A tryptophan in a loop is the most distinctive residue of this site on a head-tail connector protein from Erythrobacteraceae. Beside it lie strands bearing both hydrophobic and charged side chains. The target shown may be one domain of the protein, and the binder is a 72-residue miniprotein.

Target: MRAIEIQAPYVAAALAELKQWLAITTTQDDALLADLVAGAHSMCRRFTGTFPLQTIVAEILPASGDWRALTARPFMMVRRVVALDVYGTPRTLDADAFAIELIAAGLARFRLTHAAVEPRVEVTYDAGLASDWSQLDEGLRHGIVRYAADQYRRRDRADDDRPPSAVSALWQPWREMRL

Starting binder: REEYLAILESYGYDEVIEAEFKEFPDRVEVDAILRRSFPGEPPPLIRTEFIFERRPDGGYRLFIRQRQEPVQ

Computed backbone of the complex, before any changes:
């Protein structure tokens, strides 16, 4: 699974909140802080197993009539499906050529309904709990900001696999979002 | 019916402007017009078909067929 794009408006809003938390009033570190926000969002995603903010994801799957789960959750919408030949040349598929099933806990699965000569497909879709920063749960927002602020103050990552205890407490309720 | 719309809301489809329901022995098809906001150039409204396929145990399987054509 690979994220193609992070939504630019949420970066700006999150950056503003991070700067307020850090009491930064200048713009000289904005690129660094924006990178830290993106990294904090990624860490929140890894910790919770969900995309907090709407993210465009491209996933390559076998061109198969068998159901295969999409890995990013919660699923929001499909944008396009292309069949890829052995050279990676895309052929856009109509909605009639595939099926998407919405499963509990925001998971979706995909299959072709029409045979394709190409060996693979690329499914481009949106996944996320909220479409913008203001709609994201306060605990998730606060944890992202605190994680990014902690990274800014330390200039290193003492534990790449685990967030600080205060941050993990804010995110923990979302780790058990299962159905 | 309202129960189908509540299920769709649980998947984040909470701004259903219009919905037409077609019942069949084995499924309910919902042809909906949704409002979805996306940063950049999102369409203000999209047309989406949801299919609630009945299971033998009384539950449903939910399928989606999205058309990315804007609704004027």
């Amino acid at each position: 699974m690979r994220a193609i794009e992070i939504q630019a408006p949420y970066v700006a809003a999150a950056l503003a909140e991070l700067k307020q938390w850090l009491a930064i009033t200048t713009t000289q570190d904005d690129a660094l802080l924006a990178d830290l926000v993106a990294g904090a969002h990624s860490m929140c995603r890894r910790f919770t197993g969900t995309f907090p903010l709407q993210t465009i994801v491209a996933e390559i799957l076998p061109a198969s009539g068998d159901w295969r789960a999409l890995t990013a959750r919660p699923f929001m919408m499909v944008r396009r499906v292309v069949a890829l030949d052995v050279y990676g040349t895309p052929r856009t598929l109509d909605a009639d050529a595939f099926a998407i099933e919405l499963i509990a806990a925001g998971l979706a699965r995909f299959r072709l309904t029409h045979a394709a000569v190409e060996p693979r497909v690329e499914v481009t879709y949106d996944a996320g709990l909220a479409s913008d920063w203001s709609q994201l749960d306060e605990g998730l927002r606060h944890g992202i900001v605190r994680y990014a602020a902690d990274q800014y103050r330390r200039r290193d990552r003492a534990d790449d696999d685990r967030p600080p205890s205060a941050v993990s407490a804010l995110w923990q309720p979302w780790r058990e979002m299962r159905l | 019916r309202e129960e189908y719309l509540a299920i769709l809301e649980s998947y984040g489809y909470d701004e259903v402007i219009e919905a037409e329901f077609k019942e069949f022995p084995d499924r309910v098809e919902v042809d909906a017009i949704l409002r979805r906001s996306f940063p950049g150039e999102p369409p203000p409204l999209i047309r989406t078909e949801f299919i609630f396929e009945r299971r033998p145990d009384g539950g449903y399987r939910l399928f989606i067929r999205q058309r990315q054509e804007p609704v004027q």

All structures and outcomes here are computed, not measured. Each mutant is built on the reference, the best design so far, and compared with it.

## Y11H

Binder Y11, in the first helix, rests against target L102. How does Y11H stack up against the starting design on binding?

Prediction: Ahead of it, so Y11H enters the reference. H11 keeps the L102 contact, while binder F38 gains target R79 and binder R61 stops leaning on target E101. The smaller ring may fit more comfortably beside the leucine.

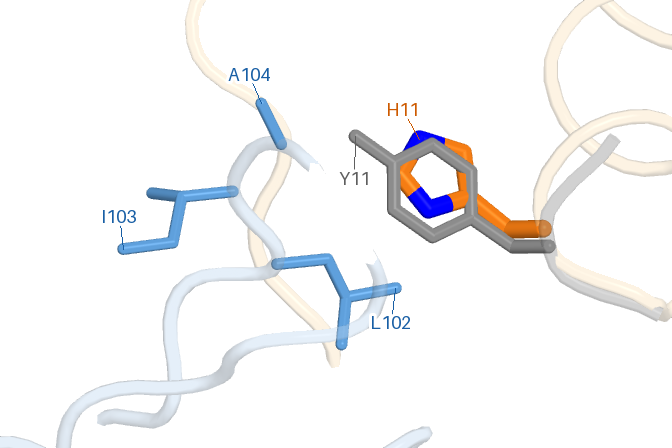
Y11H near target L102, I103 and A104, with the old side chain gray, the new one orange and target residues blue. Each close-up shows one of several predicted models, with close polar atoms joined by dashes; the text goes by what most predictions agree on, which may be fewer bonds.

## R36Y+S37A+R67A+Q68P

In the binder's loops, R36 lies against target M76, S37 grazes Q54, Q68 grazes V78 and R79, and R67 has no regular partner. Does R36Y+S37A+R67A+Q68P give the target a stronger partner?

Prediction: No, a far weaker one, with no reliable placement on the target. Removing two arginines and stiffening a loop could each matter, and the blame cannot be divided.

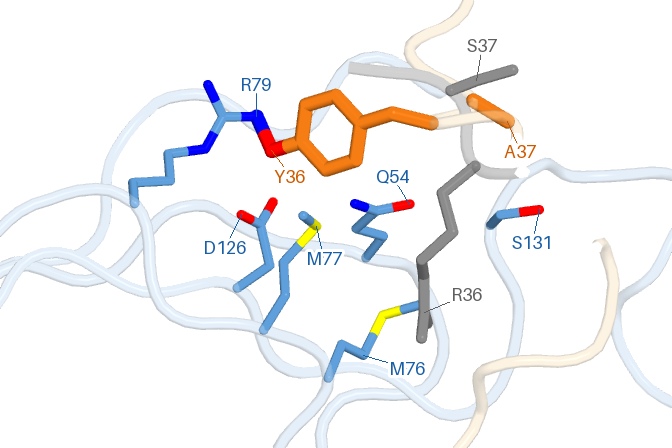
R36Y and S37A with target Q54, M76, M77, R79, D126 and S131.

## H11D

Binder H11 sits against target L102. True or false: H11D strengthens binding.

Prediction: False; binding gets much weaker, and no dependable complex emerges. Tyrosine and histidine both offer the leucine a ring, whereas aspartate probably covers too little of it and brings a charge to a greasy surface.

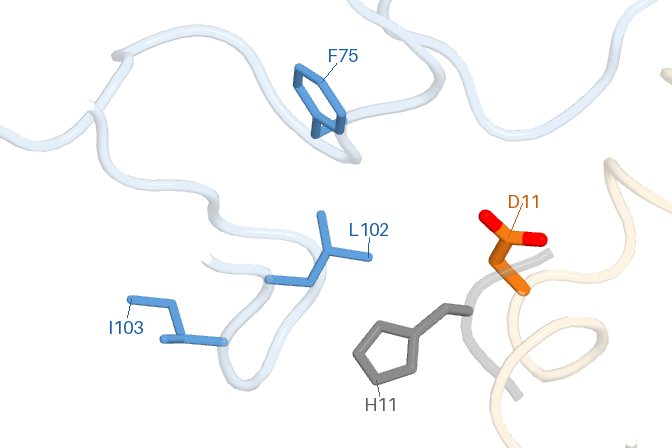
H11D laid onto the earlier design's pose, with target F75, L102 and I103.

## T48V

Binder T48, on the third strand, has no consistent contact with the target. Is T48V worth pursuing for binding?

Prediction: Yes, it binds better, and T48V is carried forward. V48 has no consistent target contact here either, so contacts do not explain the gain. Swapping a hydroxyl for a methyl keeps the branched shape that strands favor and may improve the binder's own packing.

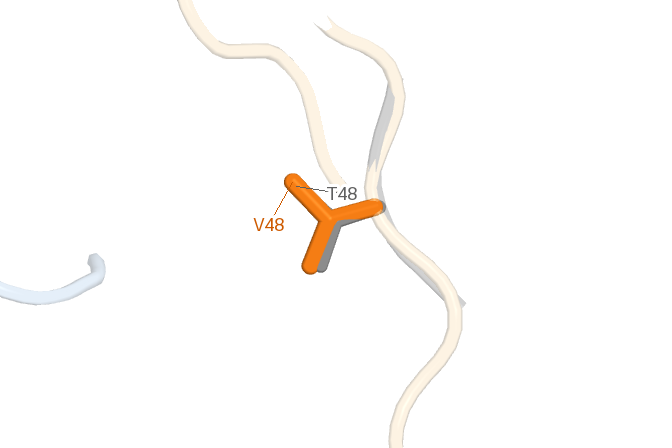
T48V, with no target residue close enough to draw.

## R67A

Binder R67 is a loop residue without a lasting target partner. Assume R67A is introduced alone: is binding expected to drop?

Prediction: Yes, it drops, and the reference stays. A67 also finds no partner, and although binder P39 now meets target P9, the contacts leave the loss unexplained.

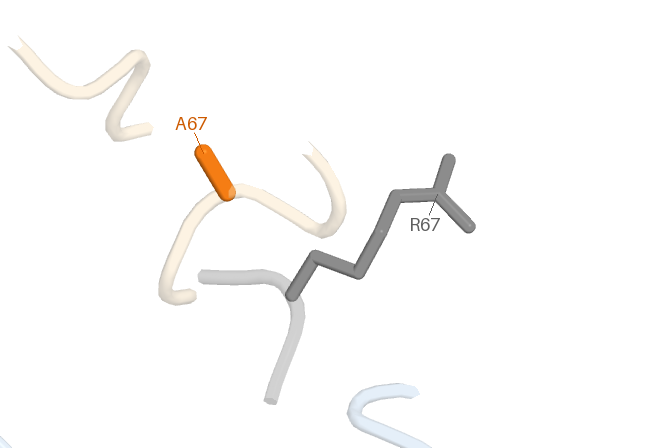
R67A, with no target residue near enough to show.

## I46V

Binder I46, on the third strand, presses against target M77. Does I46V compromise recognition of the target?

Prediction: No, recognition is essentially unaffected, and the change is not kept. V46 still reaches M77, and binder P39 picks up target P9. The extra carbon of isoleucine seems dispensable while a branched hydrophobic group remains.

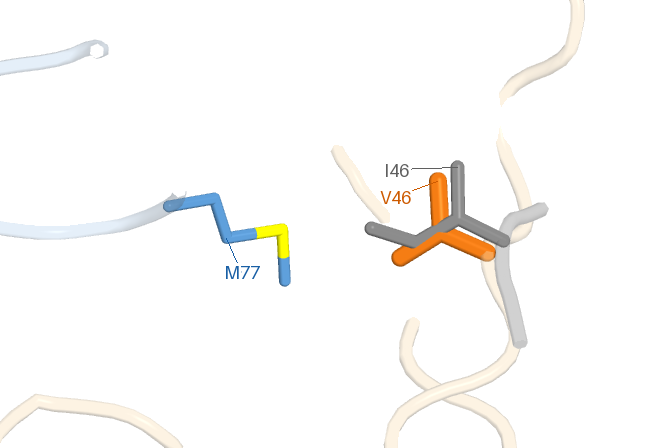
I46V beside target M77.

## R65N

Binder R65, on the fourth strand, lies against target A95. How does R65N compare with the reference on binding?

Prediction: Far behind it, with no trustworthy pose. With the neighboring loop as it stands, asparagine may be too short to replace the contact made by arginine's long side chain.

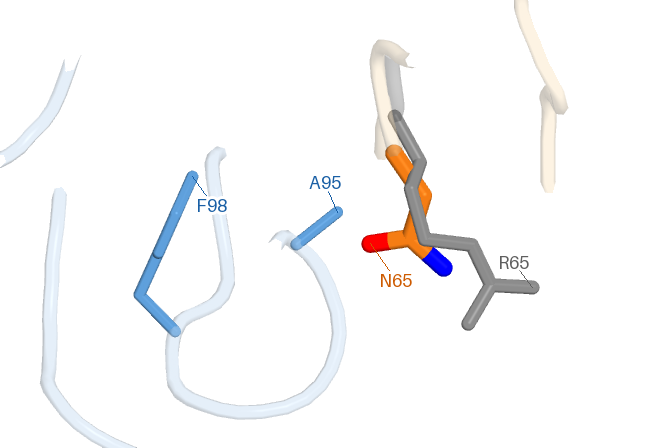
R65N with target A95 and F98.

## P39Y

Binder P39, in a loop, only brushes target S131. Could P39Y give the target a stronger partner than the reference?

Prediction: No, a weaker one. Y39 merely skims target I6 and R79. The large ring finds little to cover, and the loop probably misses the rigidity of proline.

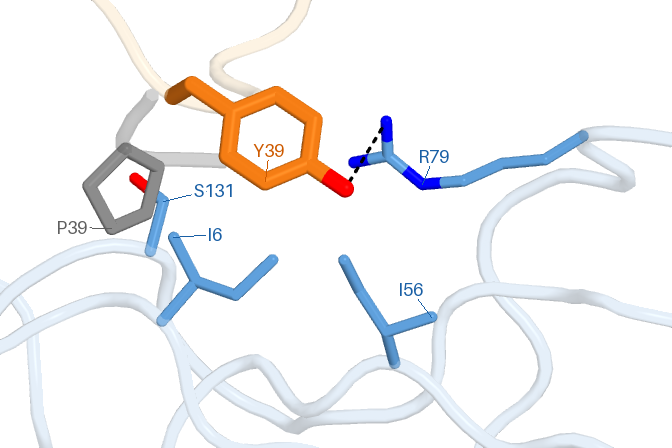
P39Y with target I6, I56, R79 and S131.

## F38M+R61W+F63L+V71H

Binder F38 contacts target R79 and D126, and V71 contacts T92. On the fourth strand, binder R61 forms a salt bridge with target E101 while close to the like-charged R109, and F63 lies against W67 and E101. True or false: F38M+R61W+F63L+V71H strengthens binding.

Prediction: False; binding gets far weaker, and the model cannot settle on a complex. Losing the salt bridge and the aromatic partner of W67 is a plausible cause, but no change is isolated.

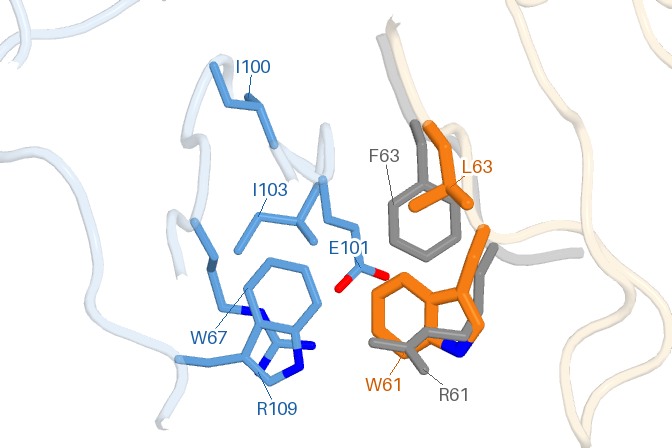
R61W and F63L laid onto the earlier design's pose, with target W67, I100, E101, I103 and R109.

## R65N+Q66G+R67A+Q68P

Binder R65 touches target A95, Q66 lies against V78 and hydrogen-bonds to its backbone, and R67 is unpartnered. Binder Q68 contacts target R80, V81 and T92, with hydrogen bonds to the backbone of V81 and L93. Is R65N+Q66G+R67A+Q68P worth pursuing for binding?

Prediction: Yes, it binds better, and all four changes join the reference. A67 now rests on target F98 and P68 on M77 and V78, while N65 grazes F98 and G66 grazes V78, A95 and F98. Binder I64 gains target F75 and M77 and gives up its packing against I100, and binder P39 meets Q54.

Glycine's flexibility and proline's fixed bend may let the segment take a new path, trading polar contacts for hydrophobic ones. R65N and R67A are each predicted to hurt alone, so the benefit appears to depend on context, and no single change can claim it.

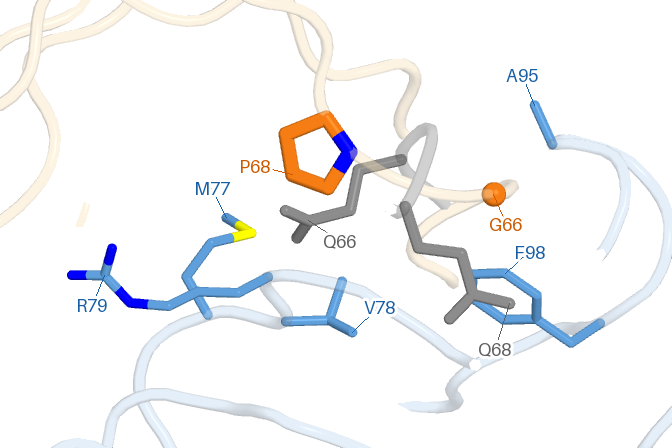
Q68P and Q66G, with the old binder laid onto the new pose, near target M77, V78, R79, A95 and F98.

## E15D

Binder E15 sits in a loop with no regular target contact. If E15D is introduced, is binding expected to drop?

Prediction: No, it stays level, and the reference keeps E15. D15 is equally unengaged, and shortening an acid that has no partner on the target probably alters little.

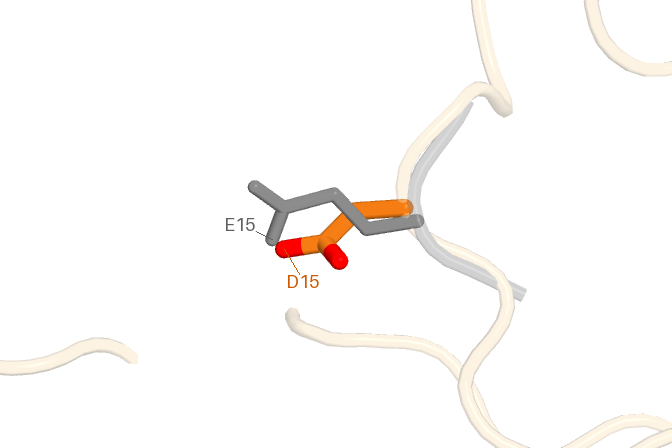
E15D, with no target residue within drawing range.

## R36F+F63V+N65D+P68A

Binder R36 now forms a salt bridge with target D126 and lies along R79 despite their shared charge. Binder F63 contacts target W67 and E101, N65 brushes F98, and P68 covers M77 and V78. Does R36F+F63V+N65D+P68A compromise recognition?

Prediction: Yes, severely, leaving no credible pose. The mutant removes a salt bridge, shrinks the partner of W67, adds a charge near F98 and loosens the loop. Any of these could contribute.

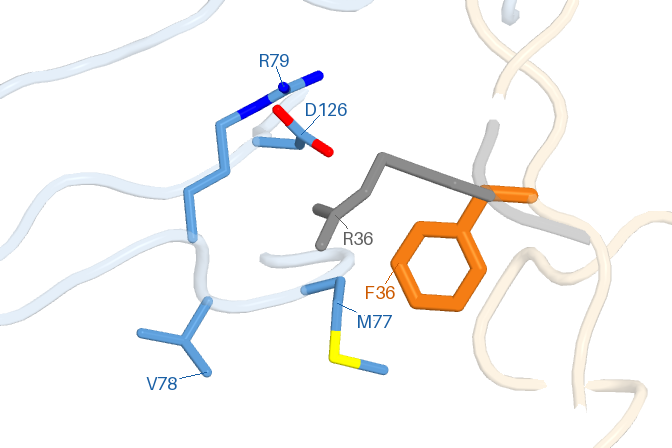
R36F laid onto the earlier design's pose, with target M77, V78, R79 and D126.

## F50Y

Binder F50, on the third strand, lightly touches target M77 and L102. Where does F50Y stand against the reference on binding?

Prediction: Far behind it, without a reliable docked position. The only addition is a hydroxyl, which may end up in hydrophobic surroundings with no room or hydrogen-bond partner. Even a light contact can mark a demanding position.

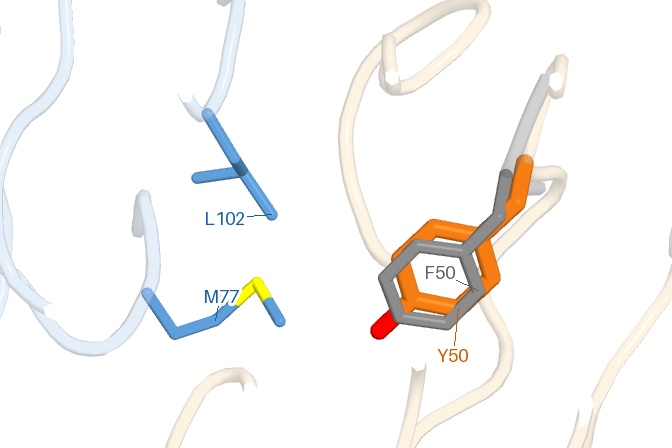
F50Y laid onto the earlier design's pose, with target M77 and L102.

## Y4L

Binder Y4, in the first helix, makes no sustained contact with the target. Does Y4L give the target a stronger partner?

Prediction: No, an equivalent one, so it is set aside. L4 also stays clear of the target, and binder P39 loses target Q54 at no evident cost. Leucine suits a helix and presumably fills in adequately.

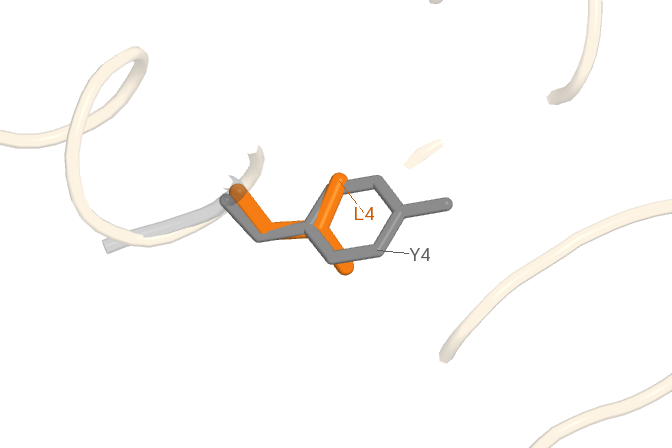
Y4L, with no target residue close enough to appear.

## R36E

Binder R36 pairs with target D126 and runs alongside the positively charged R79. True or false: R36E strengthens binding.

Prediction: False; binding gets much weaker, and no convincing complex forms. Glutamate might seem a good match for R79, but it replaces attraction to D126 with likely repulsion and has a shorter reach. The aromatic replacements, though made alongside other changes, also fit a need for arginine here.

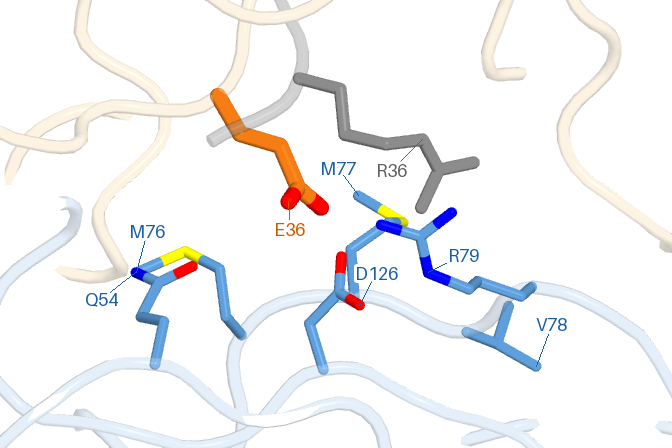
R36E laid onto the earlier design's pose, with target Q54, M76, M77, V78, R79 and D126.

## I64A

Binder I64, on the fourth strand, nestles against target F75, M77 and L102, and its backbone hydrogen-bonds to that of I100. Is I64A worth pursuing for binding?

Prediction: No, it binds far worse and has no dependable pose. Alanine can make the same backbone bond, so the likely problem is a hollow left in the hydrophobic center of the interface.

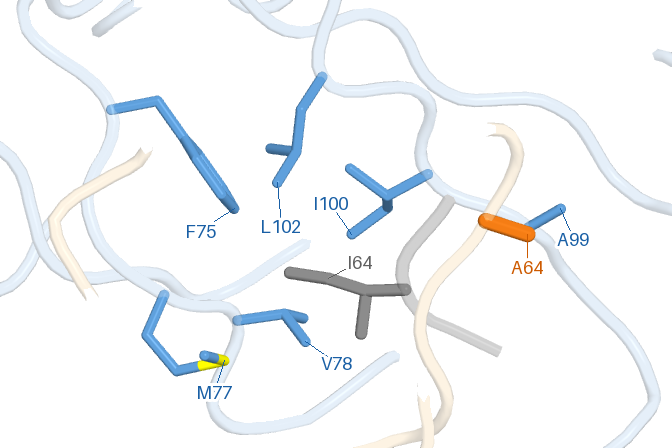
I64A laid onto the earlier design's pose, with target F75, M77, V78, A99, I100 and L102.

## S10R

Binder S10, in the first helix, just reaches target A105. Suppose S10R is introduced: is binding expected to drop?

Prediction: No, it stays level, and the reference is unchanged. R10 makes no lasting target contact, and binder P39 loses target Q54. The long side chain probably points into solvent.

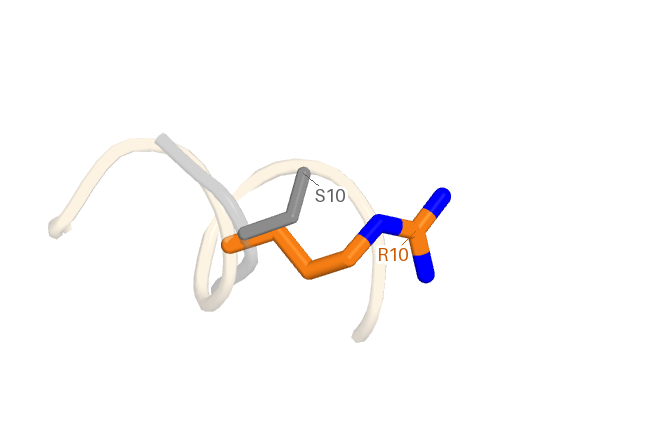
S10R, with no target residue near enough to draw.

## What the target wants

The best design carries Y11H+T48V+R65N+Q66G+R67A+Q68P. It has a confidently modelled interface and is predicted to bind far better than the start.

Final binder: REEYLAILESHGYDEVIEAEFKEFPDRVEVDAILRRSFPGEPPPLIRVEFIFERRPDGGYRLFINGAPEPVQ

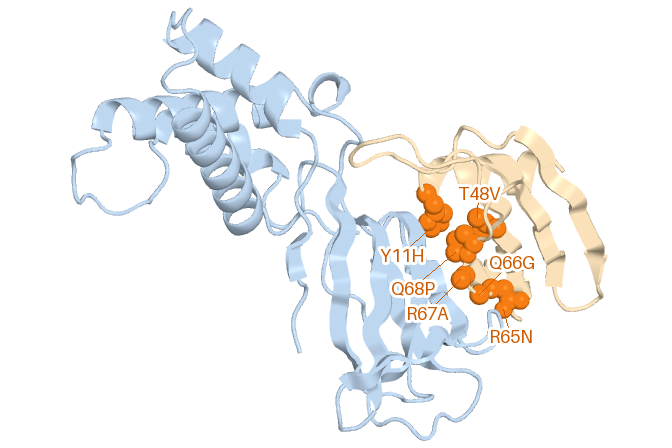
The final complex, with the target pale blue, the binder pale orange and side chains that differ from the start as orange spheres.

The predictions favor a binder strand that pairs with the target's backbone, L62 with L102 and I64 with I100, backed by hydrophobic cover over target F75, M77 and L102. That calls for a bulky nonpolar side chain at binder position 64, phenylalanine at 50, valine at 48, which touches M77 in the final model, and a ring at 11, with histidine preferred. Binder Y13 adds cover and a hydrogen bond to the backbone of target M76.

Around this center, the models favor arginine at binder position 36 facing target D126, proline at 39, and N65, G66, A67 and P68 as a set, reaching target F98, M77 and V78. Binder R61 opposite E101 and F63 against W67 look worth keeping, though neither is changed alone.

The predictions argue against acids at binder positions 11 and 36, a hydroxyl on the ring at 50, alanine at 64, tyrosine at 39, and R65N or R67A in isolation. Positions 4, 10, 15 and 46 accept the changes tried, with no computed gain.